Heavy and light chain replacements in an antibody Fv against an AAA ATPase

The target is an AAA ATPase from the Pseudomonas syringae group, and the sequence shown may be one domain of it: MDYRRIRGMDSGQRLAFEELVCQLARREPPAADAEFKRIEGAGGDGGIEAYWLLSDGSEIGYQAKYYLKAGDIDWANIDDSVKRALQSHPSLTKYVVALACDLTDRSGKQGGGRRGWEHWEAHKEKWTSYVPSDQTVEFVPWTASDLTH
The starting binder is an antibody Fv, with each chain numbered straight through from its own first residue: VH: EVQLQESGPSLVKPSQTLSLTCSVTGDSVTRRQWSWIRKFPGNKLEYMGYIDQYGYTFYHPSLKSRISITRDTSKNQYYLQLNSVTTEDTATYYCARFPYDYWGQGTSVTVSS VL: DIVLTQSPATLSVTPGDSVSLSCRASQSIEDLLHWYQQKSHESPRLLIKYADELESGIPSRFSGSGSGTDFTLSINSVETEDFGMYFCQQVFSSPKTFGGGTKLEIK

Folding the sequences together gives this model.
Amino acid sequence: MDYRRIRGMDSGQRLAFEELVCQLARREPPAADAEFKRIEGAGGDGGIEAYWLLSDGSEIGYQAKYYLKAGDIDWANIDDSVKRALQSHPSLTKYVVALACDLTDRSGKQGGGRRGWEHWEAHKEKWTSYVPSDQTVEFVPWTASDLTH
Amino acid sequence: EVQLQESGPSLVKPSQTLSLTCSVTGDSVTRRQWSWIRKFPGNKLEYMGYIDQYGYTFYHPSLKSRISITRDTSKNQYYLQLNSVTTEDTATYYCARFPYDYWGQGTSVTVSS
Amino acid sequence: DIVLTQSPATLSVTPGDSVSLSCRASQSIEDLLHWYQQKSHESPRLLIKYADELESGIPSRFSGSGSGTDFTLSINSVETEDFGMYFCQQVFSSPKTFGGGTKLEIK
């Protein structure tokens, strides 16, 4: 499904993107016995829309961030979501941030392009510093190209 | 308690390779990121690069052609190799753990003929 | 490369004074800036991460502020153990660069 064909008002497009991300996540179980969990309500719990629960108790969480231009990404907003996710889901081992743009996209307020991946790497390092010393979390971007795949 | 200790030669001749070892106790080099940082005469600090928990490396672009950071998980050590040194590489070299909360004591290296 | 300019180069104070150290970036680095203290013959010590997050074990008289290009490290009521060098470091883009340092010395 091409997320760019999602119709509606601006708030409706944001919710439709969240639904698309959750449905794509559900289609890729990490293990045969893993359980998919959807967090009810718009925006989930503020850190995760949905997660896979593995048999060892670990979790893979998914967060949708509806940004159409890489230069318009509000990285502080994503930082806050990561903090909430780590606090609410101490069993996370992987956290997926889905974006409605590619990080190489040159459009937007901050000049976009090559800078998108630099922002991602710098913020991933910051997010890693929030992870407790006895835990490891992989941070993975799902970009527009990944989502249309 | 986490401890880092640098070791290696204090004097290296120009054009040779500088090789330093960081010995780690209280943590594993297979966890976190492990960095090399140097301080030049005149109190200028330079971030050189790191090796992460997966073995992937990052290098300062100006050093990329001559730097190598590696590890030996059985010895719980990681290493700096800097090829083709010049007198401009004279510095105190530190190993450090991300998020830079633990540092080695530093080792002074002079590049001189 | 992102240049960090620290000012003043040297700051002479009496114990008990409150001081502010400046770090200015050549371009926006958001809040991705760390502060370190380095005393003579010691390794750097992380004080503040990400502009305003006090590192565990660091006294509360240290605080950080700023975002974008202008950053400040504040020491409320300097103690004799605080004299030494202070460095800022940006972690926004490669290469991760340091400022030239501010020396805090006894007046």
Everything said here about structure and binding comes from computer prediction, and none of it has been measured.

The first replacement is heavy Gln33→Lys, in the first CDR loop of the heavy chain. In the starting sequence, heavy Gln33 has only a marginal contact with target Glu125. The heavy Gln33→Lys variant's predicted grip on the target is tighter than before, so heavy Lys33 is carried forward into the parent sequence. The new side chain lies against Glu125 and forms a salt bridge with it. The likely reason is charge: lysine is positive and glutamate negative, whereas glutamine is neutral.

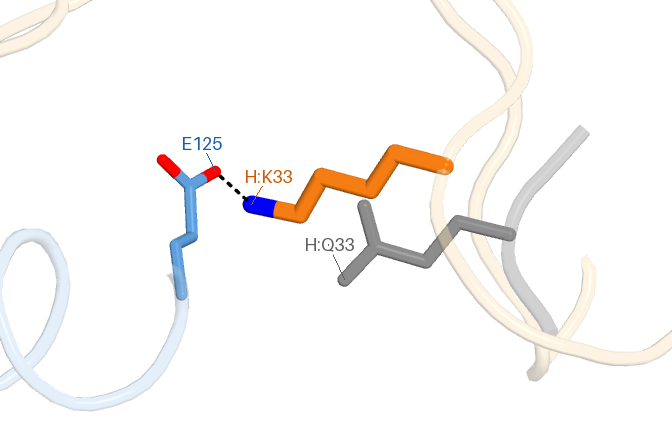
Heavy Gln33→Lys, with target Glu125 drawn; the old side chain is gray, the new one orange and the target blue. Each close-up shows one of several predicted models, with close polar atoms joined by dashes; only those that persist from model to model count as bonds in the text.

Looked at light Ser94→Asp next. This residue sits in the third CDR loop of the light chain, and the serine makes no lasting contact with the target. Predicted call: enhances binding, by a large margin. Light Asp94 joins heavy Lys33 in the parent sequence. Yet the aspartate makes no lasting contact with the target either, so the contacts do not explain the gain. The replacement does add a negative charge, but how that would help is not visible in the model.

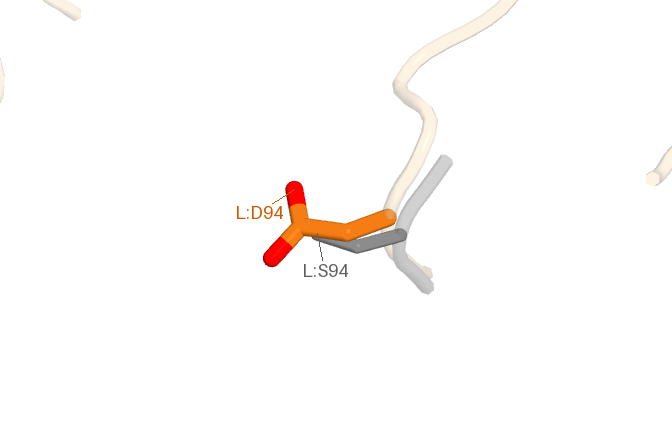
Light Ser94→Asp, where no target residue is close enough to be drawn.

Now the second CDR loop of the light chain, with light Tyr50→Gln. In the parent sequence, light Tyr50 packs against target Lys126 and Tyr130 and hydrogen-bonds to Ser129. With light Tyr50→Gln, the predicted affinity of the binder for the target falls sharply, and the parent sequence keeps its tyrosine. The model does not settle on a dependable placement for this variant, so there are no new contacts to interpret. A plausible reason is that glutamine, though polar, has no aromatic ring to cover Lys126 and Tyr130.

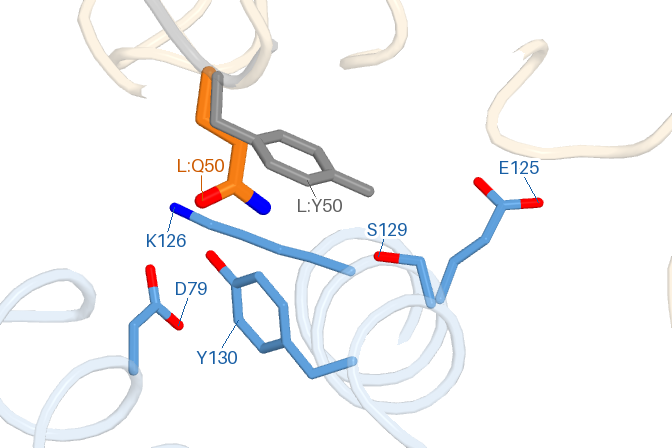
Light Tyr50→Gln, laid onto the earlier design's pose, with target Asp79, Glu125, Lys126, Ser129 and Tyr130 drawn.

Light Leu32→Ile is a small change in the first CDR loop of the light chain. Light Leu32 packs against target Lys126. The light Leu32→Ile variant is predicted to be a much weaker binder than the parent sequence, which stays as it was. The isoleucine packs against Ala122 instead of Lys126. Light Phe92 gains contact with Ala122, while light Tyr50 and light Glu53 both lose their packing on Tyr130. Leucine and isoleucine are equally large and similarly greasy, so the difference probably lies in side-chain shape.

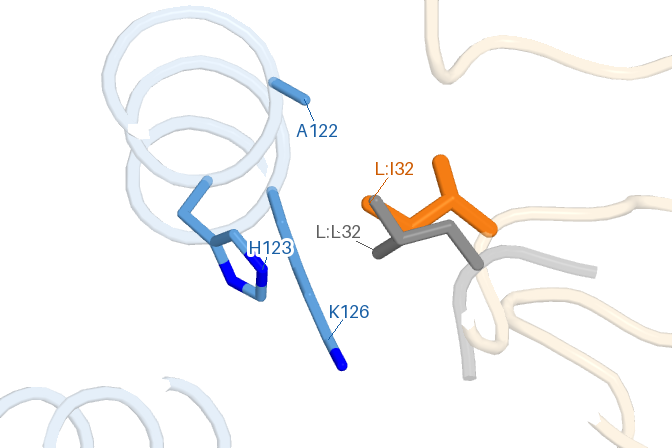
Light Leu32→Ile, with target Ala122, His123 and Lys126 drawn.

Next comes heavy Pro99→Ala, in the third CDR loop of the heavy chain. Heavy Pro99 packs against target Ser129. The binder with heavy Pro99→Ala should, by prediction, bind the target less avidly than the parent sequence, so the proline stays. The alanine has only a slight contact with Ser129. Further off, light Glu30 no longer packs on His123, nor light Tyr50 on Tyr130. One possible reason is size: alanine is smaller and fills less of the space the proline occupied.

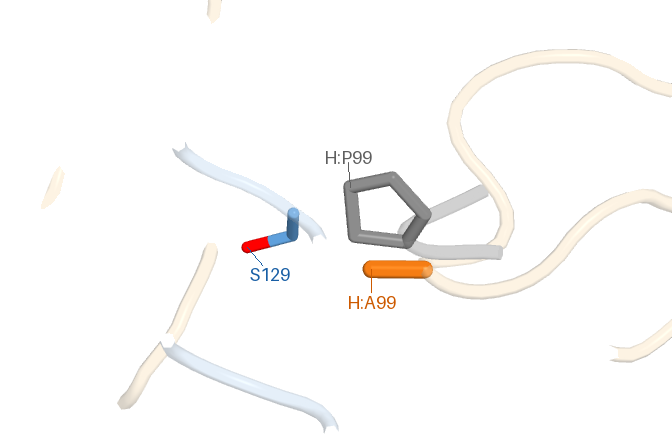
Heavy Pro99→Ala, with target Ser129 drawn.

One residue earlier in the same loop is heavy Phe98→Leu. Heavy Phe98 packs against both Glu125 and Ser129 of the target. Seemingly, the predicted affinity of the heavy Phe98→Leu variant, compared with that of the parent sequence, is lower, and the phenylalanine is retained. The leucine still packs on Glu125 but no longer on Ser129. Light Glu30 loses its packing on His123, and light Tyr50 loses both its hydrogen bond to Ser129 and its packing on Tyr130. Leucine is greasy too, but it is smaller and not aromatic, which probably accounts for the lost reach.

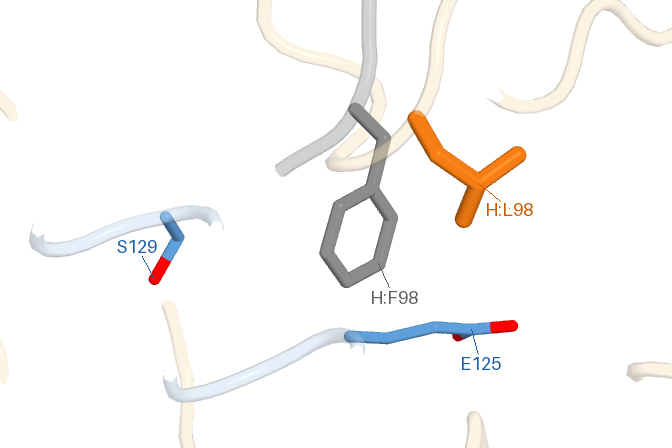
Heavy Phe98→Leu, with target Glu125 and Ser129 drawn.

Back to the first heavy loop, with heavy Lys33→Gly. The lysine packs on target Glu125 and holds a salt bridge with it. The heavy Lys33→Gly variant's predicted grip on the target is far looser than before, and heavy Lys33 remains. The glycine has no lasting contact with the target, and light Tyr50 loses its packing on Tyr130. Glycine has no side chain, so the likely cause is the loss of the positive charge facing Glu125.

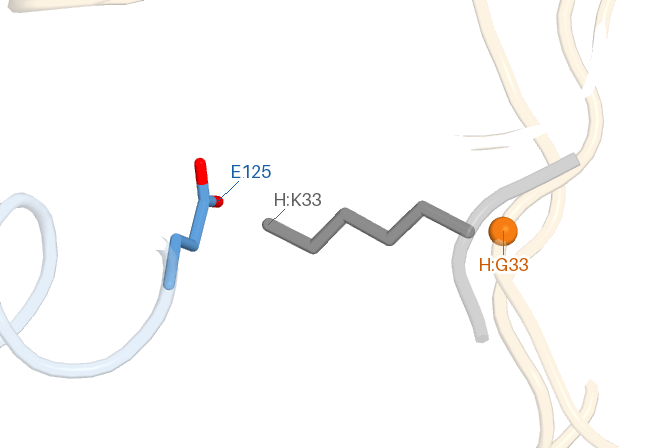
Heavy Lys33→Gly, with target Glu125 drawn.

Looked at light Val91→Tyr, in the third light loop. The valine has no more than a glancing contact with target Glu125. Predicted call: reduces binding, and by a lot. The parent sequence is unchanged. No trustworthy placement on the target emerges for this variant, so its contacts cannot be read. Tyrosine is much bulkier than valine, and the likeliest explanation is that the site has no room for it.

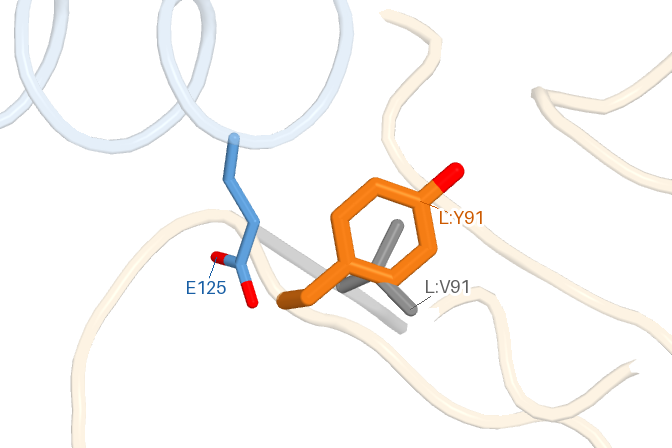
Light Val91→Tyr, with target Glu125 drawn.

Light position 32 comes up again, this time as light Leu32→Arg. As before, the leucine packs on target Lys126. With light Leu32→Arg, the predicted affinity of the binder for the target drops steeply, and the leucine stays. The arginine does find partners: a salt bridge with Asp79, a hydrogen bond to His123, and packing on His123 and Lys126. But the whole binder shifts on the target, and light Glu30 loses its packing on His123, as light Tyr50 does on Tyr130. The probable cost is charge, since the arginine sits close to Lys126 and both are positive.

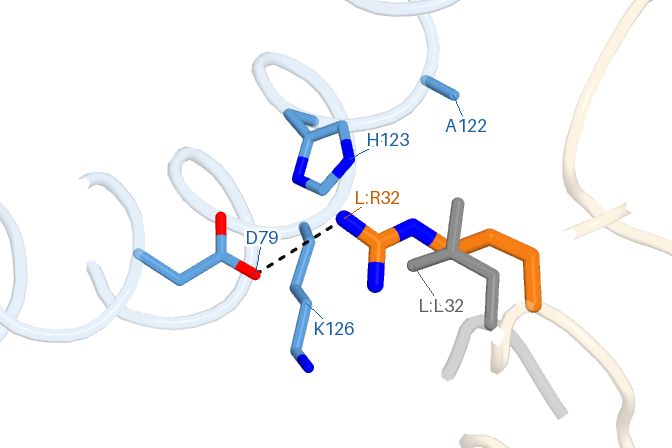
Light Leu32→Arg, with target Asp79, Ala122, His123 and Lys126 drawn.

Light Tyr50→Arg is a second replacement at light position 50. The tyrosine's contacts are the ones already described: packing on target Lys126 and Tyr130, and a hydrogen bond to Ser129. The light Tyr50→Arg variant is predicted to be a far weaker binder than the parent sequence, which again keeps its tyrosine. As with glutamine, the model gives no reliable placement. Both replacements lack the aromatic ring, which is the simplest reading that fits the pair.

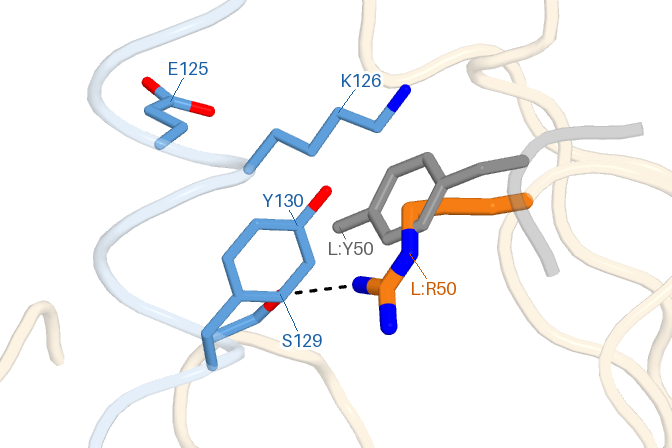
Light Tyr50→Arg, with target Glu125, Lys126, Ser129 and Tyr130 drawn.

In the third light loop, the next replacement is light Phe92→His. Light Phe92 packs against target His119. The binder with light Phe92→His is expected to bind the target less avidly than the parent sequence, and the phenylalanine stays. The histidine touches His119 and Ala122 only lightly. Light Glu30 loses its packing on His119, and light Tyr50 its packing on Tyr130. Histidine is also aromatic, but it is smaller and more polar, so it probably covers this patch less well.

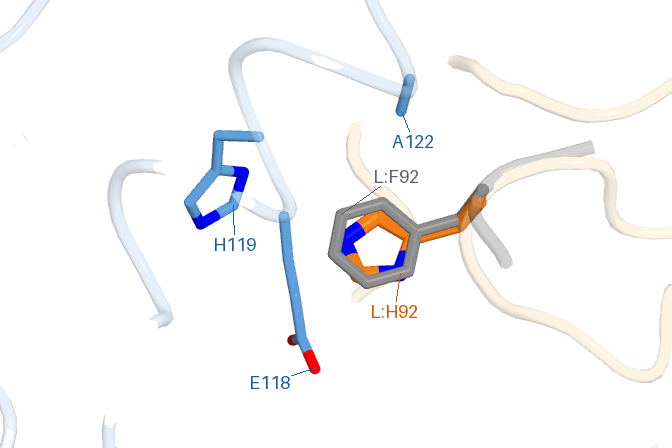
Light Phe92→His, with target Glu118, His119 and Ala122 drawn.

Light Glu30→Asp shortens an acidic side chain in the first light loop. Light Glu30 hydrogen-bonds to target His119 and His123 and packs on both. Seemingly, the predicted affinity of the light Glu30→Asp variant, compared with that of the parent sequence, is higher. Light Asp30 is therefore carried forward alongside heavy Lys33 and light Asp94. The aspartate keeps both hydrogen bonds but packs only on His123. Light Leu32 now also packs on Ala122 and His123, and light Phe92 on Ala122, while heavy Arg31 loses a hydrogen bond to the backbone of Ser133. Perhaps the shorter acid, with its charge unchanged, lets its neighbors sit closer.

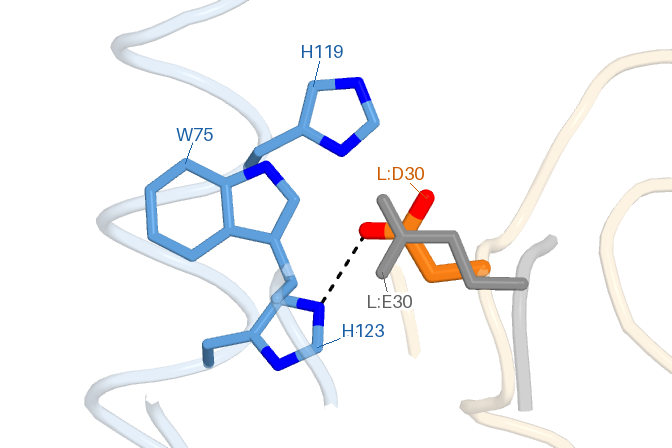
Light Glu30→Asp, with target Trp75, His119 and His123 drawn.

Light Ser28→Tyr lies in the same loop. The serine touches the target through its own backbone, which hydrogen-bonds to Arg115. The light Ser28→Tyr variant's predicted grip on the target is about as tight as before, so the serine stays. The tyrosine's side chain hydrogen-bonds to the backbone of Gln110 and packs on Gln110, Gly111 and Gly112, while its backbone hydrogen-bonds to Arg114. Light Gln27 and light Phe92 also gain contacts with Arg114, and heavy Arg31 regains its bond to the backbone of Ser133. Why so many added contacts bring no predicted gain is not clear from the model.

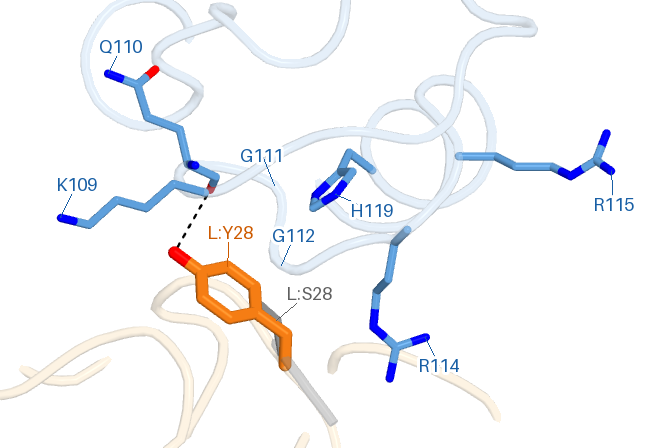
Light Ser28→Tyr, with target Lys109, Gln110, Gly111, Gly112, Arg114, Arg115 and His119 drawn.

Looked at light Glu53→Asp, in the second light loop. The glutamate forms a salt bridge with target Lys83, and it hydrogen-bonds to Tyr130 and packs on it. Predicted call: does next to nothing to binding. The parent sequence keeps the glutamate. The aspartate retains the salt bridge and the hydrogen bond and loses only the packing on Tyr130. Both residues are negatively charged, which is probably what matters most opposite Lys83.

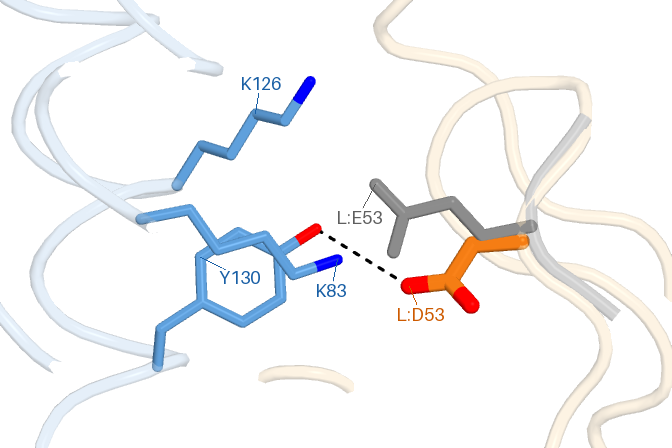
Light Glu53→Asp, with target Lys83, Lys126 and Tyr130 drawn.

Heavy Pro99→Val returns to the third heavy loop, where the proline packs on target Ser129. With heavy Pro99→Val, the predicted affinity of the binder for the target stays roughly where it was, and the proline is kept. The valine has only a slight contact with Ser129, just as the alanine did, so that lost packing cannot by itself explain alanine's poorer result. Valine is bulkier than alanine, which fits the idea that size matters here.

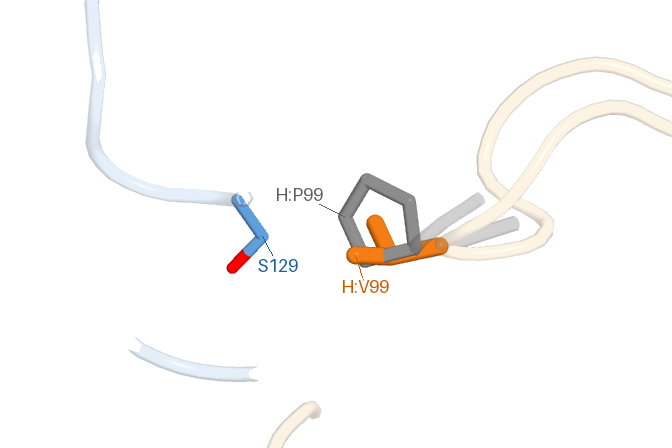
Heavy Pro99→Val, with target Ser129 drawn.

The best design overall is thus the starting Fv with heavy Gln33→Lys + light Ser94→Asp + light Glu30→Asp, predicted to bind far more strongly than the start: VH: EVQLQESGPSLVKPSQTLSLTCSVTGDSVTRRKWSWIRKFPGNKLEYMGYIDQYGYTFYHPSLKSRISITRDTSKNQYYLQLNSVTTEDTATYYCARFPYDYWGQGTSVTVSS VL: DIVLTQSPATLSVTPGDSVSLSCRASQSIDDLLHWYQQKSHESPRLLIKYADELESGIPSRFSGSGSGTDFTLSINSVETEDFGMYFCQQVFSDPKTFGGGTKLEIK

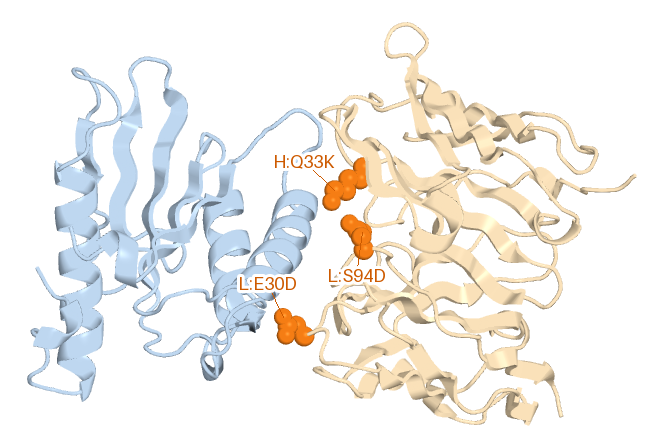
The whole final complex, with the target pale blue, the binder pale orange, and the side chains that differ from the start shown as orange spheres.

What does this target want from a binder? The predictions favor a positive side chain at heavy 33, facing target Glu125: lysine does better than glutamine and far better than glycine. At light 30 they favor a short acid that can hydrogen-bond to His119 and His123. Light 53 also suits an acid, opposite Lys83, and either length serves.

Between these charged contacts, the predictions favor well-fitted greasy and aromatic side chains. Light 50 wants tyrosine, heavy 98 and light 92 want phenylalanine, and light 32 wants leucine specifically. Heavy 99 accepts proline or valine but does less well with alanine. Light 94 favors aspartate over serine for reasons the contacts do not show, and light 28 gains nothing from a large aromatic.

Things to avoid are a positive charge at light 32, near Lys126, a bulky residue at light 91, and loss of the ring at light 50. In every weaker variant whose contacts can be read, light Tyr50 also loses its packing on Tyr130. That may be a cause or only a symptom, but it is a useful warning sign. Finally, light Ser28→Tyr is a reminder that more contacts do not guarantee stronger predicted binding.